User: The target is a thioredoxin-like fold domain-containing protein from Zoogloea.

Target sequence: MFARLSARIVALTAALLLATHTAAAGPPAALQSSLHEAGGRPDLLYVVLFSLPDCPYCVAVRQAYLPALPDDPRFGERVRIREVGIGSTKQLVDFDGQKASHADVARRLKVKFAPTVLFLDAGGQPRAEPLLGGDSVGFYGGYLEKRVMQALEAIPRARRD

Starting minibinder: MTERDYRRALREFRAAMREWGIDIPASAVVYVDRDTLSGRRRAVIFDRDDDDRLDLREFYLAD

Predicted structure:
Amino acid sequence: MFARLSARIVALTAALLLATHTAAAGPPAALQSSLHEAGGRPDLLYVVLFSLPDCPYCVAVRQAYLPALPDDPRFGERVRIREVGIGSTKQLVDFDGQKASHADVARRLKVKFAPTVLFLDAGGQPRAEPLLGGDSVGFYGGYLEKRVMQALEAIPRARRD
Amino acid sequence: MTERDYRRALREFRAAMREWGIDIPASAVVYVDRDTLSGRRRAVIFDRDDDDRLDLREFYLAD
């Protein structure tokens, strides 16, 4: 008996459903932005886009360049694409498995510009130089490929039997 | 943006780049201004890439 809980209607108006379930606009950023994989994959490369809301310089990076990486047979299975909102209070799972806000991650990694792409190993350590700024003259794809190859060469592959 | 604000923004930008291990070469041309549409501070870097091609990179500075 929740006779005093007319908040049941408020709960049914889905503050819980909206807060805990899919907003119609897509999955929560914190779930997609996990920087930690349980079970250990020390051979992963995290390609992390740091962005701001309404950032035209971020658009091609987010929509054209980064999504192509997981499909590349040379390295795609080792690559994880993630996005961090520089000023966002949304939560994610940090590289050490602890909760942090997007803004906390950006501050710790000293990212103050959007777009910025970092190339981080499973421990959150840089393995190639960052890419700063958007694609203005069409060279971005080549820079991106070069950074990914450099980072993967620096990260030992997982041993296999 | 005042002259004083501009010089401060440029120093902050160069310092932030150095924290990432990037020293912007003196030969690079750097602008910092305020984008009127978004109201955000913007930076533009003109420099040469590894193949000696002129490149332009644009981005917002987070507040």

Advisor: All structures and binding outcomes discussed here are computed, and none comes from an experiment.

User: What does R57M do? The binder's Arg57, on strand 3, only grazes the target's Leu132, Gly133, Gly134 and Ser136.

Advisor: The variant is a poorer predicted binder than the starting design, which remains the parent sequence. The model cannot place it on the target with confidence. Arginine's polar tip may suit this exposed stretch of backbone better than methionine, though such light contacts explain little.

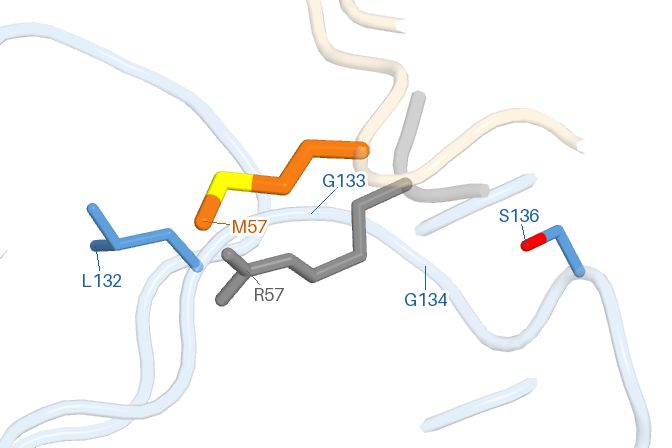
R57M beside the target's Leu132, Gly133, Gly134 and Ser136, with the old side chain gray, the new one orange and target residues blue. Dashes in these pictures mark polar contacts in a single prediction; the discussion ignores those that don't recur across predictions.

User: And L61A? The binder's Leu61 rests against the target's Phe113.

Advisor: This swap is predicted to be harmful and is dropped. No reliable binding pose emerges. Alanine is probably too short to cover the aromatic ring as leucine does.

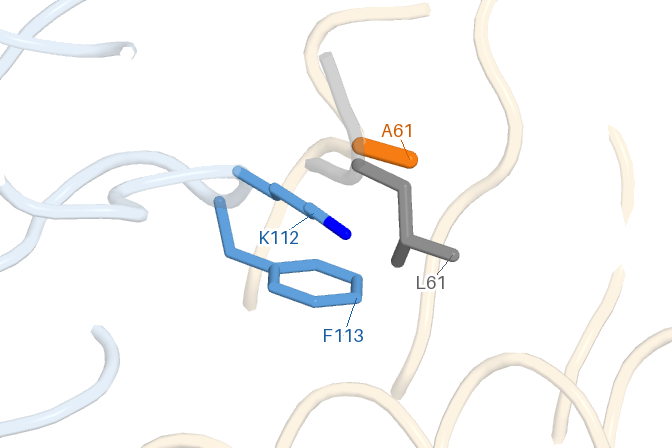
L61A with the target's Lys112 and Phe113.

User: What about E58H? The binder's Glu58 packs against the target's Tyr57, hydrogen-bonds to Ser136 and pairs backbone to backbone with Gly134.

Advisor: It scores below the parent sequence, so glutamate stays. The placement becomes uncertain, leaving no contacts to compare. A rigid ring may fit here less easily than a flexible polar chain.

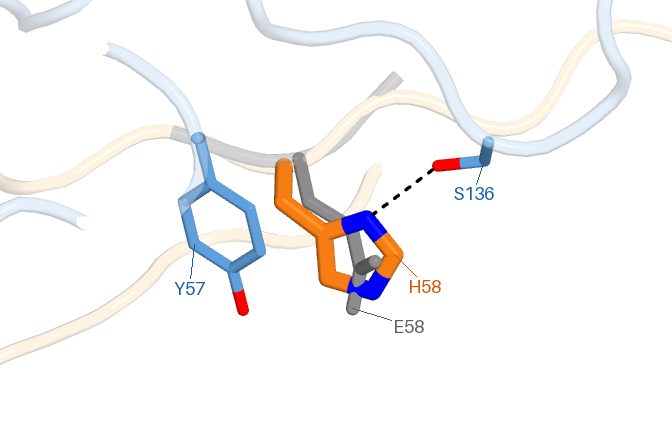
E58H near the target's Tyr57 and Ser136.

User: Suppose D55N, L56F and F59Y come together. On the target, Phe139 and Tyr143 meet the binder's Asp55, with a hydrogen bond from Tyr143; Ser136 meets the binder's Leu56; and Phe113, Leu132 and Gly133 meet the binder's Phe59.

Advisor: The variant is expected to be a weaker binder and is set aside. It too lacks a trustworthy pose. A hydroxyl at binder position 59 could be awkward in nonpolar surroundings, but no single swap can be blamed.

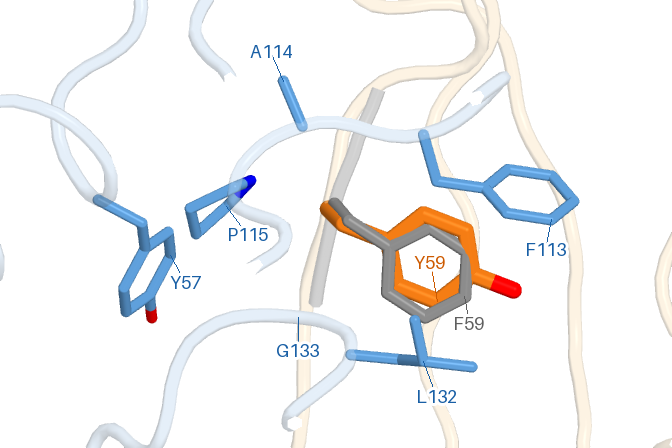
F59Y among the target's Phe113, Leu132, Gly133 and their neighbors.

User: How does D55R fare alone? It replaces the binder aspartate that packs on the target's Phe139 and Tyr143 and hydrogen-bonds to the latter.

Advisor: The modelled interface improves greatly, and this becomes the parent sequence. The binder's Arg55 keeps only the packing on the target's Tyr143, while the binder's Ala16 and Leu56 stop packing on the target's Phe113 and Ser136, respectively. Those contacts don't explain the gain. Arginine's flat, positive tip may suit the aromatic ring and the target's nearby Asp135, although no salt bridge appears.

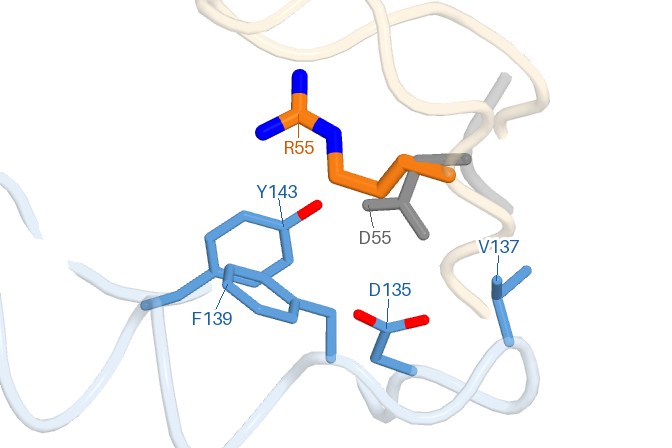
D55R with the target's Asp135, Val137, Phe139 and Tyr143.

User: And E58Q? In this parent, the binder's Glu58 lies against the target's Tyr57 and bonds to Gly134 through the backbone.

Advisor: The swap is predicted to be harmless but no real help, so it is not adopted. Glutamine preserves those contacts, and both it and the binder's Arg42 gain hydrogen bonds to the target's Tyr57. Shape and polarity seem to matter more here than negative charge.

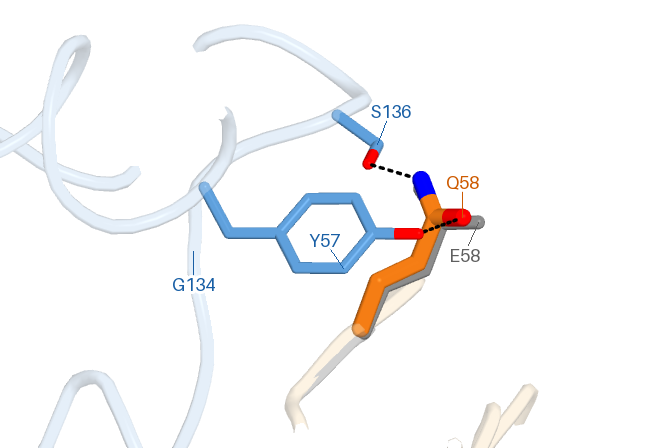
E58Q beside the target's Tyr57, Gly134 and Ser136.

User: What happens with Y60I? The binder's Tyr60 covers the target's Cys55, Pro56 and Tyr57, and its backbone pairs with Ala114.

Advisor: This is a much better predicted binder and takes over as the parent sequence. Isoleucine trades the target's Pro56 for Leu52 and keeps the other contacts. The binder's Ala16 returns to the target's Phe113 and the binder's Arg42 bonds to the target's Tyr57, though the binder's Trp20 loses the target's Lys110 and Thr116. A compact, branched side chain probably fits this hydrophobic spot better, and isoleucine also favors strands.

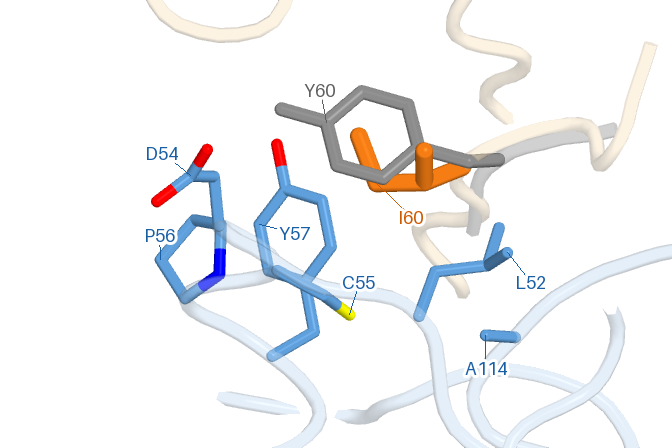
Y60I with the target's Leu52, Cys55, Pro56, Tyr57 and Ala114.

User: What of R42N, on strand 2? The binder's Arg42 packs against the target's Tyr57 and hydrogen-bonds to it.

Advisor: It scores far below the parent sequence, so arginine is retained. Asparagine makes no lasting contact with the target, and the binder's Leu56 slips off the target's Val137. The shorter side chain presumably cannot reach the tyrosine.

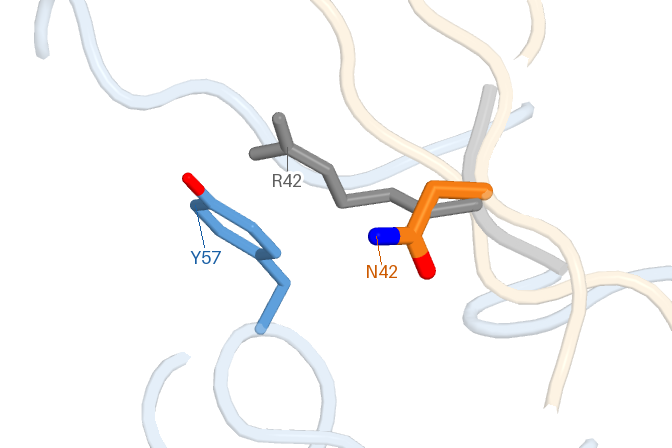
R42N and the target's Tyr57.

User: Take R55K, I60Y and A62V together. The binder's Arg55 touches the target's Tyr143, and the binder's Ile60 touches the target's Leu52, Cys55 and Tyr57. The binder's Ala62 meets the target's Leu52 and Lys112, pairing with the lysine's backbone.

Advisor: The modelled interface deteriorates sharply, and none is kept. Yet the old contacts at these positions survive, with tyrosine adding the target's Pro56 and valine adding its Ile86 and Phe113. The binder's Glu19 shifts its salt bridge from the target's Lys112 to Lys110. Undoing Y60I is a plausible cost, though this variant doesn't isolate it. Touching more of the target need not mean fitting better.

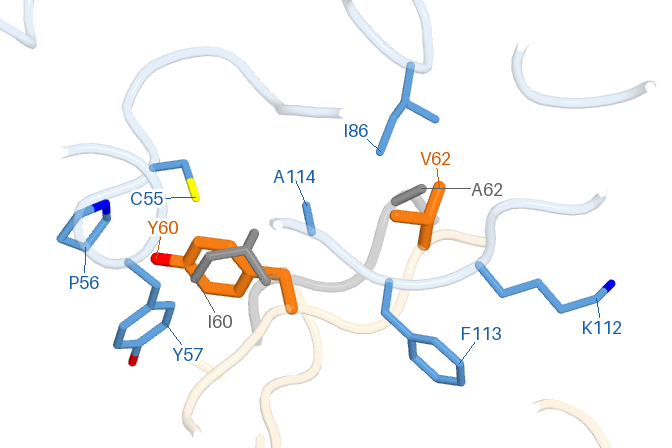
I60Y and A62V near the target's Cys55, Pro56, Tyr57, Ile86, Lys112 and Phe113.

User: How about A16S, D23A and L56I? The binder's Ala16 sits on the target's Phe113, the binder's Asp23 has no steady partner, and the binder's Leu56 sits on the target's Val137.

Advisor: The combination is predicted to be very harmful and is discarded. Serine and isoleucine keep the packing, isoleucine adds a backbone bond to the target's Ser136, and the binder's Ala23 stays clear of the target. The contacts offer no explanation. Serine might weaken the binder's helix, but that is a guess.

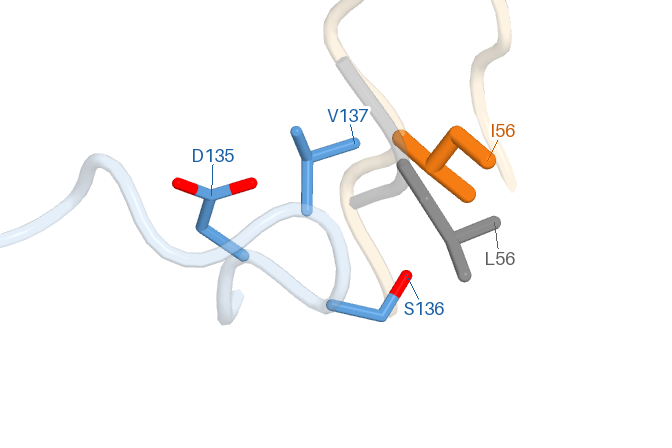
L56I beside the target's Asp135, Ser136 and Val137.

User: And I22W? The binder's Ile22, in a loop, just brushes the target's Leu132.

Advisor: A weaker binder is expected, so the parent sequence stands. Tryptophan finds no stable contact, suggesting that this edge of the interface has no pocket for a large ring.

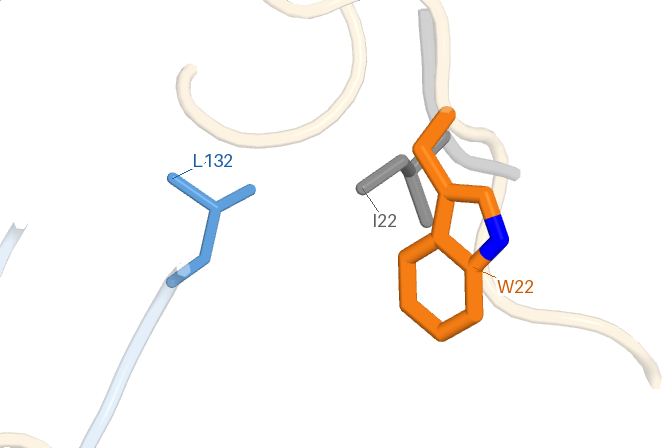
I22W near the target's Leu132.

User: What does R55M give? The binder's Arg55 currently leans on the target's Tyr143.

Advisor: The variant is a much poorer predicted binder and is not carried forward. Methionine still packs on that tyrosine. The binder's Leu56 loses the target's Val137, while the binder's Trp20 and Ile22 gain the target's Lys110 and Leu132, respectively. Length and packing alone seem insufficient, which points to arginine's charged tip.

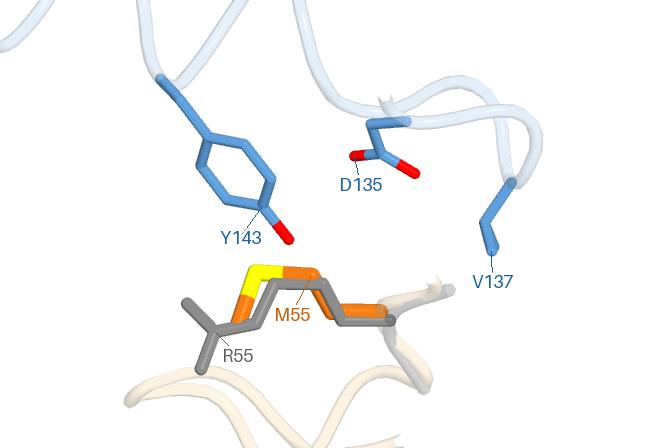
R55M with the target's Asp135, Val137 and Tyr143.

User: Consider E19R, L56I and F59T. The binder's Glu19 forms a salt bridge with the target's Lys112, and the binder's Leu56 contacts the target's Val137. The binder's Phe59 lies on the target's Phe113, Leu132 and Gly133.

Advisor: Together they score far below the parent sequence and are dropped. The binder's Arg19 puts positive charge close to the target's Lys112, threonine loses the target's Gly133, and isoleucine keeps its Val137. The binder's Trp20 and Ile60 also shed contacts, although its Arg40 gains a salt bridge to the target's Asp54. Repulsion and thinner hydrophobic packing are both plausible causes, but their shares cannot be separated.

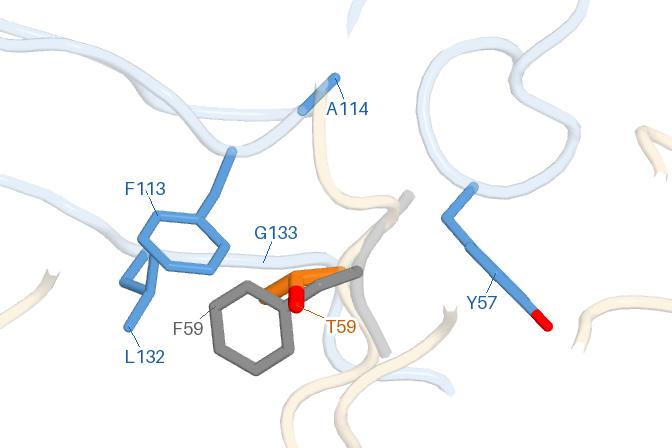
F59T among the target's Phe113, Leu132, Gly133 and their neighbors.

User: What about W20L, I22E and D35E? The binder's Trp20 spans the target's Val111, Phe113, Leu118, Pro130 and Leu132. The binder's Ile22 and Asp35 only skim the target's Leu132 and Asp54, respectively.

Advisor: The modelled interface improves, and all three enter the parent sequence. Leucine keeps the target's Val111, Phe113 and Leu132, gives up Leu118 and Pro130, and adds Lys110. The binder's Glu22 remains marginal and its Glu35 has no steady contact. The binder's Arg57 now bonds to the backbone of the target's Leu132, while the binder's Arg42 loses its hydrogen bond to the target's Tyr57. The smaller leucine may let the helix settle better, but the credit belongs to the set.

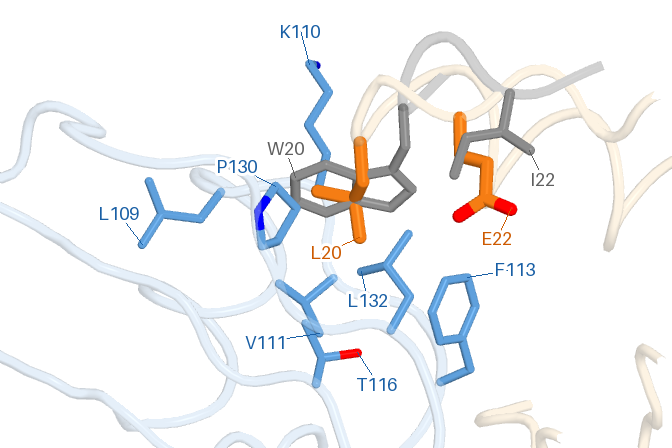
W20L and I22E near the target's Lys110, Val111, Phe113, Pro130 and Leu132.

User: And R42I? The binder's Arg42 still packs on the target's Tyr57.

Advisor: This swap is predicted to be harmful, so arginine stays. Isoleucine hardly reaches the target's Tyr57, and the binder's Glu58 loses its hydrogen bond to that residue. As with asparagine, insufficient length is the likely problem.

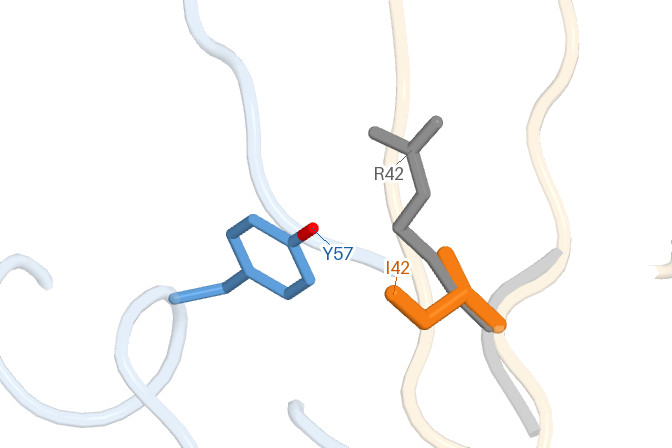
R42I and the target's Tyr57.

User: How do R40W, D49Y and E58H fare? The binder's Arg40 packs on the target's Leu52, and the binder's Asp49 packs on and hydrogen-bonds to the target's Tyr143. The binder's Glu58 does the same with the target's Tyr57, besides pairing with the Gly134 backbone.

Advisor: The variant is a poorer predicted binder, and the parent sequence is unchanged. Tryptophan adds packing and a backbone hydrogen bond at the target's Pro53, and histidine preserves the glutamate's contacts. Tyrosine, however, loses the hydrogen bond to the target's Tyr143. That loss could matter, as could histidine, which was unfavorable alone in an earlier parent.

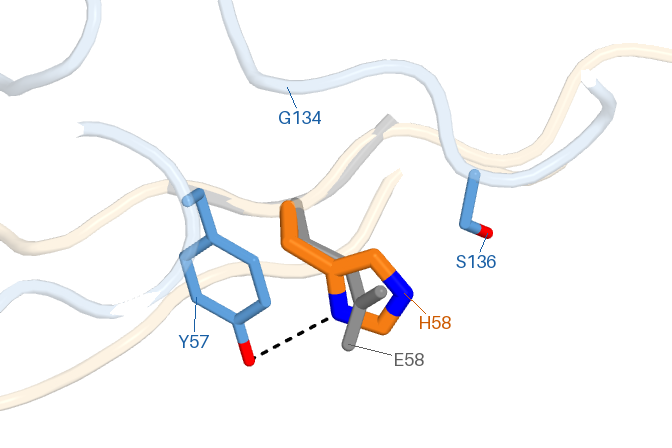
E58H beside the target's Tyr57, Gly134 and Ser136.

User: Which design is best overall, and what does this target want?

Advisor: The best carries W20L, I22E, D35E, D55R and Y60I. It is expected to be a far stronger binder than the start, and its interface is modelled with confidence.

Final sequence: MTERDYRRALREFRAAMRELGEDIPASAVVYVDRETLSGRRRAVIFDRDDDDRLRLREFILAD

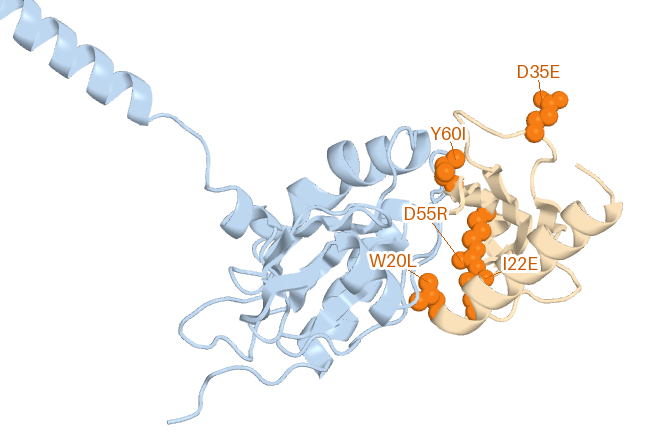
The whole final complex, with the target pale blue, the binder pale orange and side chains that differ from the start as orange spheres.

The predictions favor a binder strand whose backbone pairs with the target's Gly134, Ala114 and Lys112, through binder positions 58, 60 and 62. They favor glutamate or glutamine at 58, and compact, hydrophobic isoleucine at 60 against the target's Leu52, Cys55 and Tyr57.

Nonpolar cover for the target's Phe113 and Leu132 comes from the binder's Phe59 and helix residues Phe13, Ala16, Met17 and Leu20, while the binder's Glu19 complements the target's Lys112. Arginine is preferred at binder position 42, reaching the target's Tyr57, and at 57, near the target's Leu132 backbone. It is also strongly preferred at 55, although in the final model the steady contact with the target's Tyr143 comes from the binder's Asp49.

The predictions argue against shortening the binder's Arg42 or Leu61, methionine at 55 or 57, histidine at 58, tyrosine at 60 and tryptophan at 22. Positive charge at binder position 19 and polar groups at 59 also look unfavorable, though these appear only alongside other swaps.